A binder for this phage protein has to cover a β-sheet surface where greasy and aromatic side chains alternate with charged ones, bordered by largely polar loops. The problem is to bury the former without leaving the latter short of hydrogen-bond partners.

Target sequence: MTTPAVWSDAWTRATAAAQAGGTRVLDQAAQNPDVPTGPFWVMETTSGTSDRAGAGDPVNVEDGTIWLHLMVPRGTGSLPALTSRKAMSNAFRAATGLPEGLAYHEHSFDPPDLNQTGNRIRFSLGIDYQYQDILT

Starting 79-residue minibinder: SLPERILREVQDILRRARRFDDRRDMRDYFDDEVRRLLNRYEDRNPDLFWFLFFDRKFNIFSIYLFLDDGQQYAFRFRV

Here is the predicted structure of the unmutated complex.
Amino acid sequence: MTTPAVWSDAWTRATAAAQAGGTRVLDQAAQNPDVPTGPFWVMETTSGTSDRAGAGDPVNVEDGTIWLHLMVPRGTGSLPALTSRKAMSNAFRAATGLPEGLAYHEHSFDPPDLNQTGNRIRFSLGIDYQYQDILT
Amino acid sequence: SLPERILREVQDILRRARRFDDRRDMRDYFDDEVRRLLNRYEDRNPDLFWFLFFDRKFNIFSIYLFLDDGQQYAFRFRV
């Protein structure tokens, strides 16, 4: 389960980048949101936790991925979607002021999913992260 | 309710998918059958919006449903 600090940081950056591009990020936990008629993002996170045994203080290490799914209407064309996904990726690559122990690293650009949602195509961006939570 | 019916049918698909010996065949079967199912529901419920995503790192299928009343559902299946 993704630590709240990680979720909050990713949410803040993703929503700012989406808003700058004229789109929204839908929160899975939000009640009764309107689904936009144009392009929109869905953020989800997945994670695994491991303890690292080593010399010194014990550390919980959370390895995970922030998934940002860009849903675009059919007929939008690939270039606007690819451009928007690249801009989202760059917002995380350029990130400063990260919470202590949080690092974003590899970015994954999935092929477009053409075979779902009838009227939309999904362009997914995965952003891998590691979060080191020092046990006290 | 609509999401409860969809969930039950997806769970049936998962049970059939797990009969495959090959993990890739199981994932392909699940993916194909869930998309067919959700397309049928969308034909009958045009305001239903959905997508299916597979996270290969954690082996999790996620199904998202967005209903016309603003309700949204996420069902997750580890495979």
């Amino acid at each position: 389960m993704t630590t709240p600090a990680v979720w909050s940081d990713a949410w803040t950056r993703a929503t700012a980048a989406a808003q700058a591009g004229g789109t929204r990020v839908l929160d899975q936990a939000a009640q009764n949101p309107d689904v936009p008629t144009g392009p929109f993002w869905v953020m989800e996170t997945t994670s695994g936790t491991s303890d690292r045994a080593g010399a010194g203080d014990p550390v919980n290490v959370e390895d995970g991925t922030i998934w940002l799914h860009l849903m675009v209407p059919r007929g939008t064309g690939s270039l606007p979607a690819l451009t928007s996904r690249k801009a989202m990726s760059n917002a995380f690559r350029a990130a400063t002021g990260l919470p202590e122990g949080l690092a974003y690293h590899e970015h994954s650009f999935d092929p477009p999913d053409l075979n779902q949602t009838g009227n939309r195509i999904r362009f997914s961006l995965g952003i891998d992260y590691q979060y080191q939570d020092i046990l006290t | 309710s609509l999401p409860e019916r969809i969930l039950r049918e997806v769970q049936d698909i998962l049970r059939r998918a797990r009969r495959f010996d090959d993990r890739r065949d199981m994932r392909d079967y699940f993916d194909d059958e869930v998309r067919r199912l959700l397309n049928r529901y969308e034909d009958r419920n045009p305001d239903l919006f959905w997508f299916l995503f597979f996270d290969r790192k954690f082996n999790i299928f996620s199904i998202y449903l967005f209903l016309d009343d603003g309700q949204q559902y996420a069902f997750r299946f580890r495979v």

Nothing here is measured: the structures are predicted, and each effect on binding reflects how a model judges the interface. Every round modifies the best design so far, the baseline.

Round 1 makes W50H and F53H in the binder's first strand. W50 rests on target Q116 and T117, and F53 on target E44, W67, H69 and R122. Predicted binding is weaker. The model cannot place the binder reliably, so no contacts explain the loss.

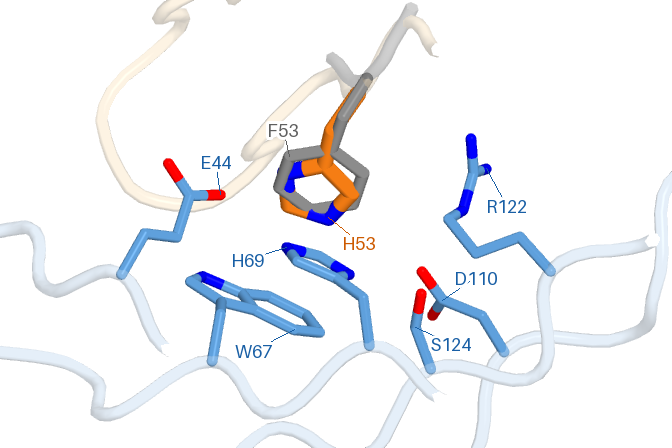
F53H near target E44, W67 and H69, with the old side chain gray, the new one orange and target residues blue. These views use one predicted model apiece and draw its polar contacts as dashes; a bond that most other predictions lack is treated as absent in the text.

Round 2 pairs E42N in the second helix with Q71H in the third strand. E42 leans on target T117, while Q71 grazes target N32. The pair is predicted to be neutral, and the baseline stays. N42 hydrogen-bonds to T117 and H71 remains peripheral, suggesting some tolerance at both positions.

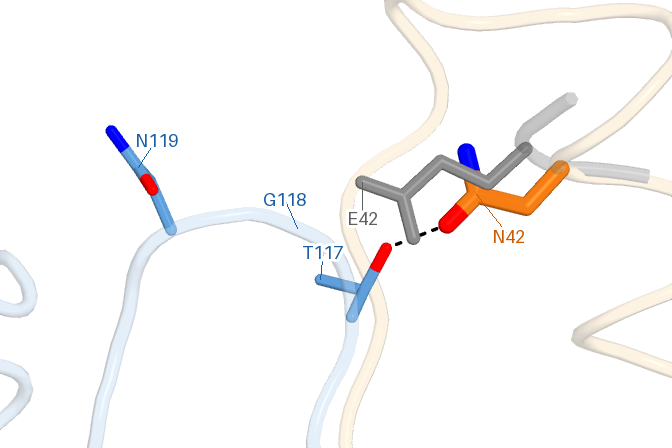
E42N beside target T117, G118 and N119.

Round 3 tries R35S and F49Y. From the second helix, R35 forms a salt bridge with target D113 and hydrogen-bonds to the N115 backbone; first-strand F49 contacts target F40, M71, T117 and R120. Computed binding goes down. S35 has no steady partner and Y49 keeps only R120, so either change could be responsible.

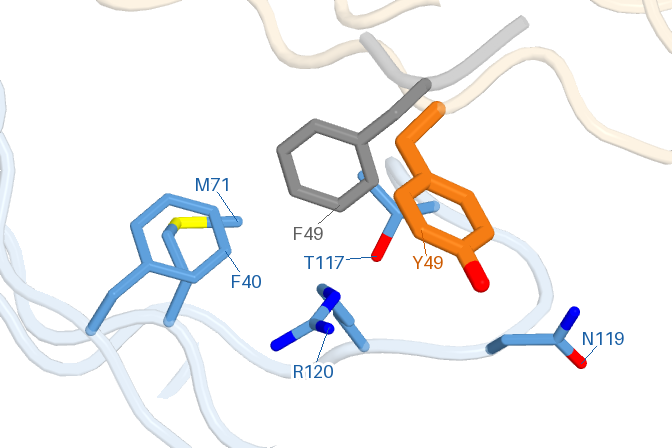
F49Y among target F40, M71, T117 and R120.

Round 4 combines R35I with Q71V, replacing the same arginine and the glutamine near target N32. The result is computed to be unfavorable. I35 loses contact and V71 merely brushes target Q31, making the lost arginine interactions the likelier cause.

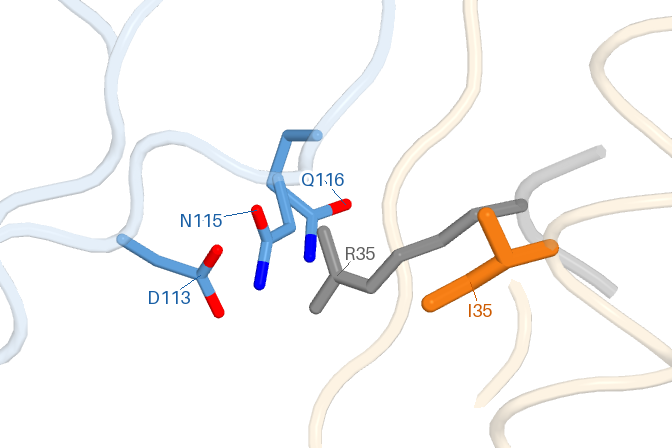
R35I near target D113, N115 and Q116.

Round 5 brings R35Q, again opposite target D113, and D55L, at a first-strand aspartate that hydrogen-bonds to target T46 and W67. Together they are predicted to diminish binding. No dependable complex emerges, although leucine's side chain cannot supply those hydrogen bonds.

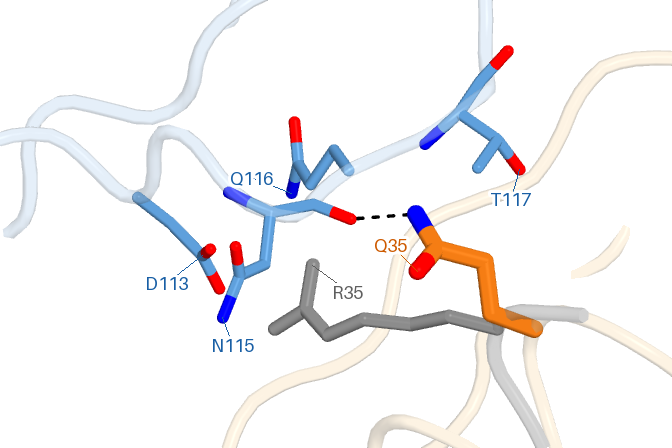
R35Q beside target D113 and N115.

Round 6 revisits F53H, over target E44 and W67, alongside Q72M. Third-strand Q72 hydrogen-bonds to the target backbone at D27 and A30. Predicted binding is stronger, and both changes enter the baseline. H53 hydrogen-bonds to E44 while retaining contact with target W67, H69 and R122; M72 settles against target Q28, N32 and V42. Histidine plausibly suits a spot needing both a ring and a partner for an acid, while methionine adds flexible nonpolar packing.

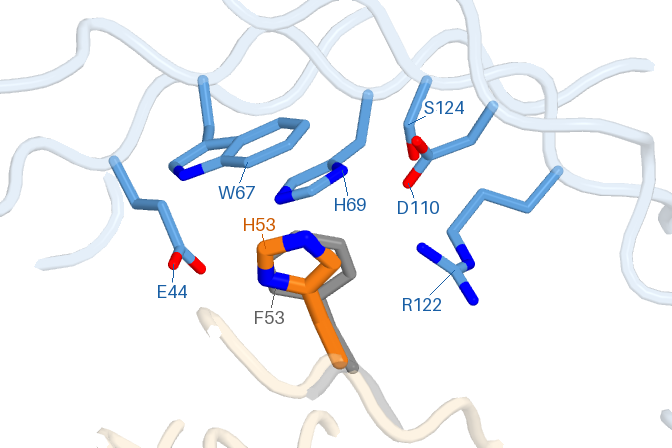
F53H among target E44, W67, H69 and R122.

Round 7 makes F49P, D55N and F66A. F49 touches target M71, Q116 and R120, D55 bonds to target T46 and W67, and second-strand F66 covers target V35 and F40. Computed binding goes down sharply, with no trustworthy placement. Proline may disrupt the strand, and two packing rings disappear at once.

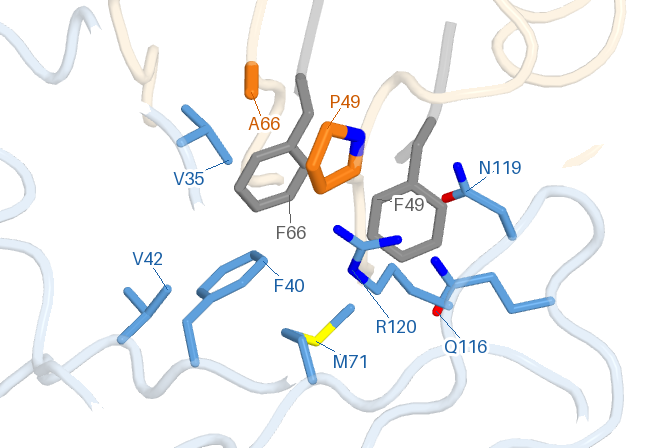
F49P and F66A with target V35, F40, M71 and R120.

Round 8 tests M72Y and R76S in the third strand. M72 lies against target Q28, N32 and V42; R76 hydrogen-bonds to target Q28 and the T45 backbone. The pair is predicted to be strongly deleterious. Y72 shifts toward target L26, P33 and V35, and S76 keeps only the Q28 bond. Tyrosine may fit methionine's space poorly, and serine seems too short to reach T45.

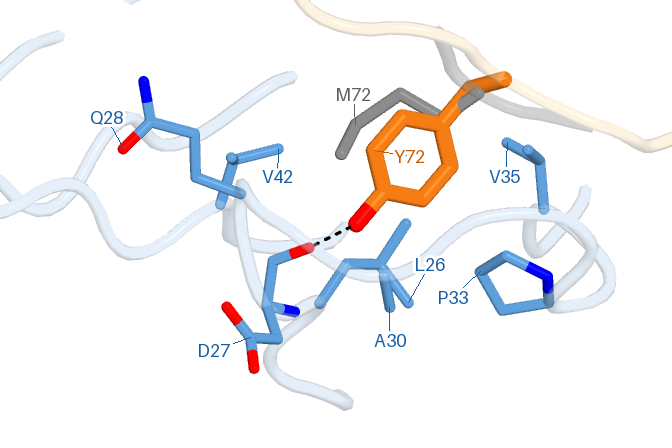
M72Y near target L26, Q28, P33 and V35.

Round 9 combines Q71T, at a residue touching target Q31, with M72Q, reverting the methionine on target Q28, N32 and V42. Predicted binding is weaker. Both new side chains only skim the target, suggesting that methionine's packing contributes to the round 6 gain.

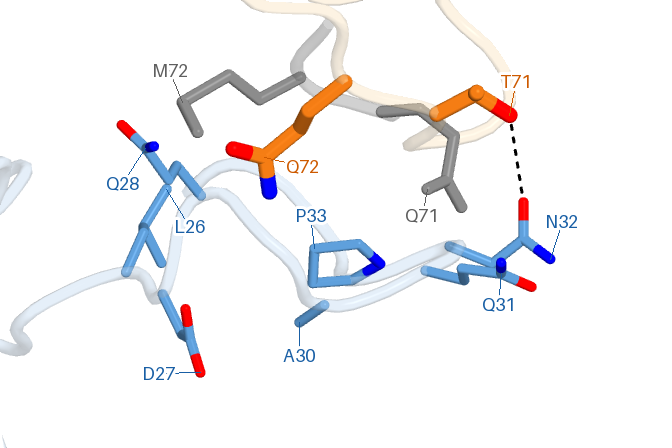
M72Q and Q71T beside target Q28, Q31 and N32.

Round 10 makes F51L and H53S. First-strand F51 sits on target H69, M71 and R122, next to H53 on target E44 and W67. This is computed to be highly unfavorable. L51 trades M71 for target V42, while S53 keeps the E44 bond but loses the ring's packing. That bond alone appears insufficient.

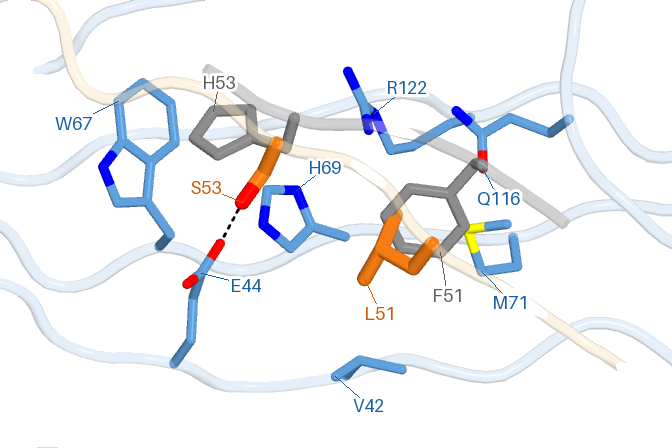
F51L and H53S over target E44, W67, H69 and M71.

Round 11 introduces L52W, K57T and G70R. L52's backbone bonds to target R122, loop residue K57 grazes target D128, and third-strand G70 pairs with the target backbone at D34 and V35. Computed binding goes down. W52 keeps its bond and T57 has no partner, but R70 loses the pairing, perhaps because that geometry favors glycine.

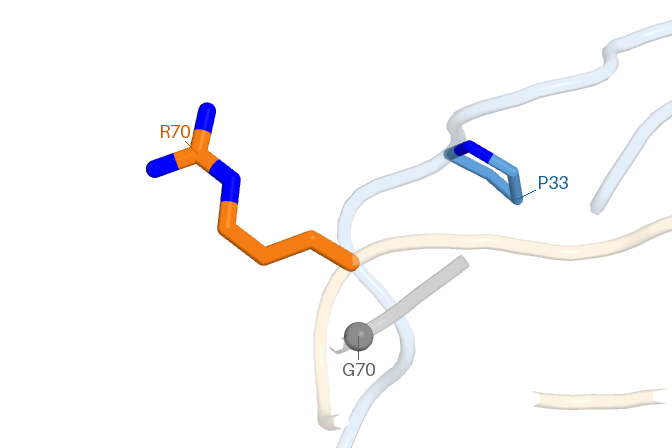
G70R next to target P33.

Round 12 tries F49Y, F51M and Y73H. F49 contacts target M71, Q116 and R120, F51 contacts target H69, M71 and R122, and Y73 has no steady partner. The set is predicted to boost binding and becomes the baseline. Y49 hydrogen-bonds to R120 and lies against target F40, T117 and N119. M51 retains phenylalanine's partners, and H73 brushes target Q31. The hydroxyl is a plausible contributor; in round 3, alongside R35S, it makes no such bond.

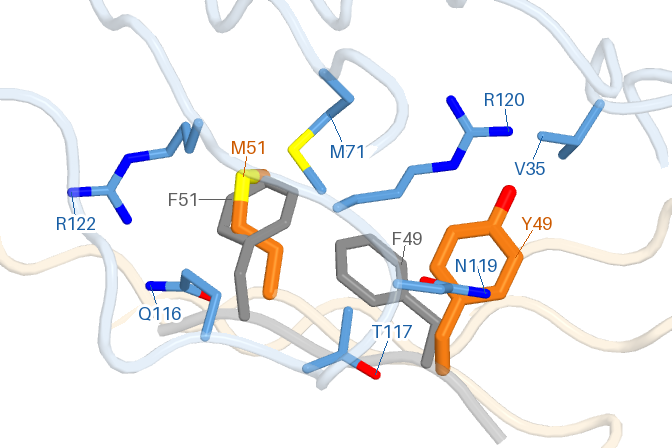
F49Y and F51M with target M71, T117, R120 and R122.

Round 13 pairs D22S, in a loop without target contact, with Y49F, at the tyrosine bonded to target R120. Predicted binding is weaker. F49 retains only target T117 and S22 remains uninvolved, which strengthens the case for the hydroxyl.

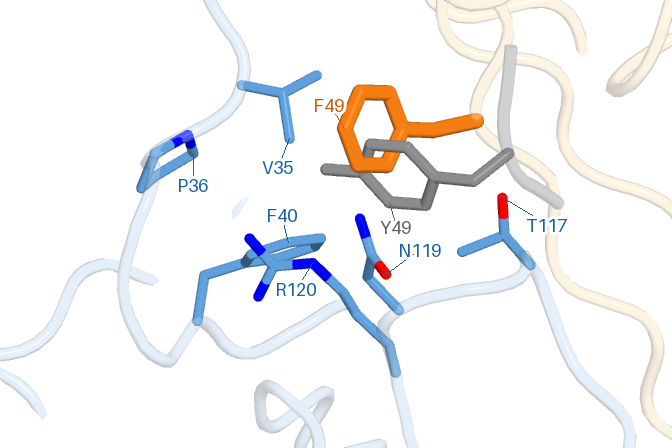
Y49F near target F40, T117 and R120.

Round 14 makes D55N, Y64K and F66L. D55 bonds to target T46 and W67, second-strand Y64 spans target Q28, V42 and E44, and F66 covers target V35 and F40. The trio is predicted to be deleterious. K64 gains a salt bridge to E44, but N55 loses both hydrogen bonds and L66 loses F40. The new charge pair apparently cannot compensate.

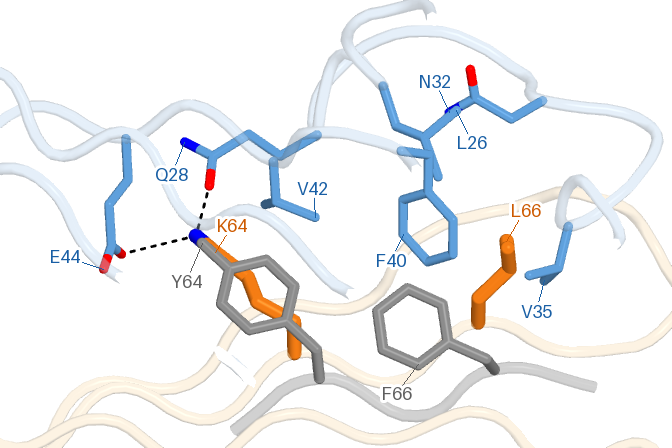
Y64K and F66L facing target Q28, V35, F40 and E44.

Round 15 combines R35L, at the salt bridge to target D113, with K57E, at a lysine skimming target D63, G64 and T65. Predicted binding is much weaker. L35 touches only target Q116, and E57 lies near target D128. Losing an attraction while adding a repulsion probably explains the drop.

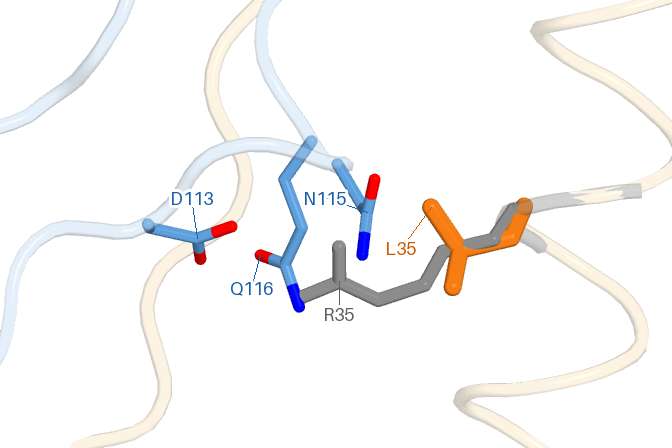
R35L beside target D113, N115 and Q116.

Round 16 tests W50L and F66I, replacing rings on target Q116 and T117 and on target V35 and F40, respectively. The changes are computed to be unfavorable. I66 keeps both partners, but L50 offers only a backbone bond to Q116, and binder G70 loses its backbone pairing. Either loss could matter.

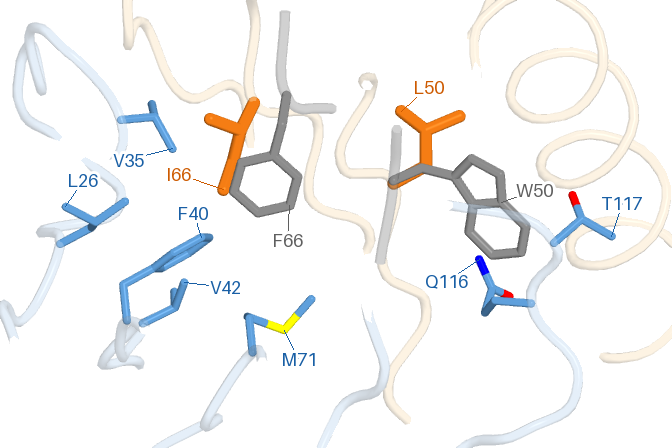
F66I and W50L with target V35, F40, Q116 and T117.

Round 17 makes Y49W and M72Y. Y49 bonds to target R120, while M72 now lies on target L26, Q28 and P33. Computed binding goes down steeply. W49 touches R120 without the hydrogen bond, Y72 bonds to the target backbone at D27 and Q28, and binder G70 again comes unpaired. The extra bulk may displace this edge of the interface.

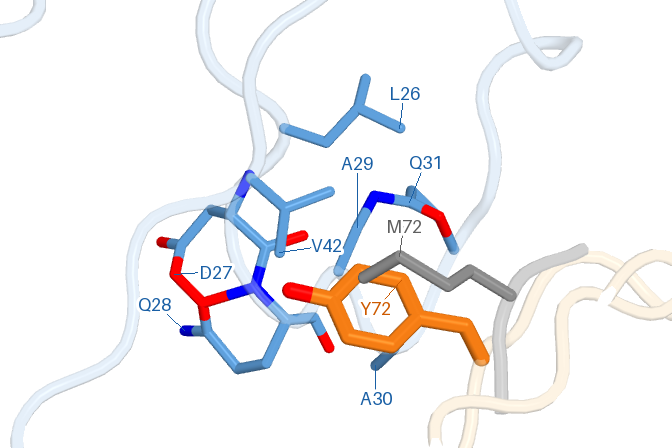
M72Y among target L26, D27 and Q28.

Round 18 brings F58L, Q71R and M72V. Loop residue F58 covers target T46, S47 and G64, Q71 grazes the target loop around N32, and M72 contacts target L26, Q28 and P33. The set is predicted to diminish binding greatly. L58 keeps only T46, V72 only Q28, and R71 has no steady partner. The smaller side chains at 58 and 72 likely leave too much surface uncovered.

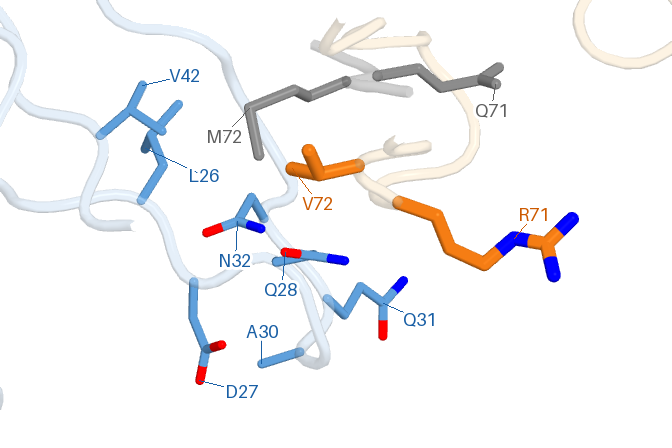
M72V and Q71R near target L26, Q28 and N32.

Round 19 pairs L48M with W50H. Loop residue L48 brushes target T117, and W50 rests on target Q116 and T117. The pair is predicted to be beneficial and is kept. M48 makes no steady contact, whereas H50 bonds to both residues through its backbone and to T117 through its side chain. A smaller polar ring seems to suit this loop, even though binder R35 loses its salt bridge. Both histidines from round 1 are now present, so their effect apparently depends on the surrounding sequence.

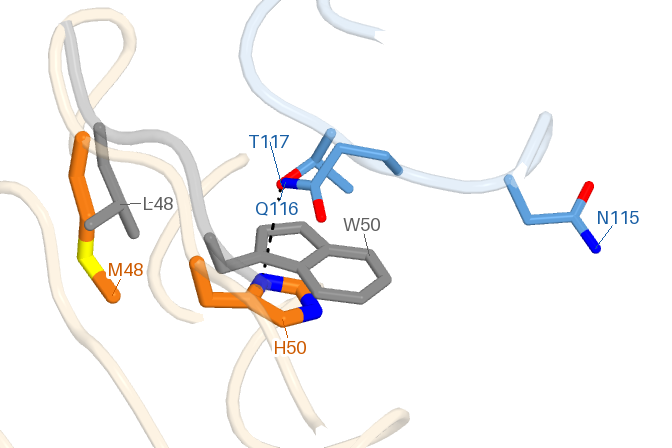
W50H and L48M beside target N115, Q116 and T117.

This design is the best overall, with far stronger predicted binding than the start. It carries L48M, F49Y, W50H, F51M, F53H, Q72M and Y73H.

Final sequence: SLPERILREVQDILRRARRFDDRRDMRDYFDDEVRRLLNRYEDRNPDMYHMLHFDRKFNIFSIYLFLDDGQMHAFRFRV

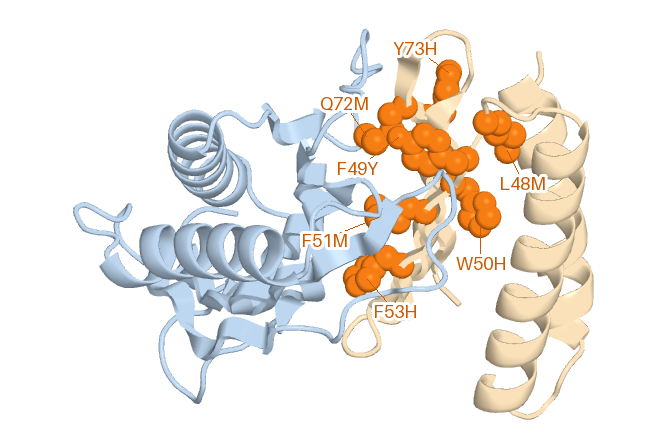
The final complex, with the target pale blue, the binder pale orange and side chains that differ from the start as orange spheres.

The predictions favor a first strand that combines packing with hydrogen bonding: tyrosine at binder position 49 for target R120, histidine at 50 for target T117, histidine at 53 for target E44 and W67, and aspartate at 55 for target T46 and W67. Methionine suits binder position 51, over target H69 and M71, and position 72, near target L26 and V42. Around these, the favored design keeps its F58, Y64 and F66 rings, G70 for backbone pairing, and R76 to reach target T45.

The predictions disfavor shrinking the packing residues, proline or tryptophan at binder position 49, tyrosine at 72, and an acid near target D128. Every design replacing binder R35 also fares worse, although the best one does without its salt bridge. Because the changes come in groups, each single-position preference remains an inference.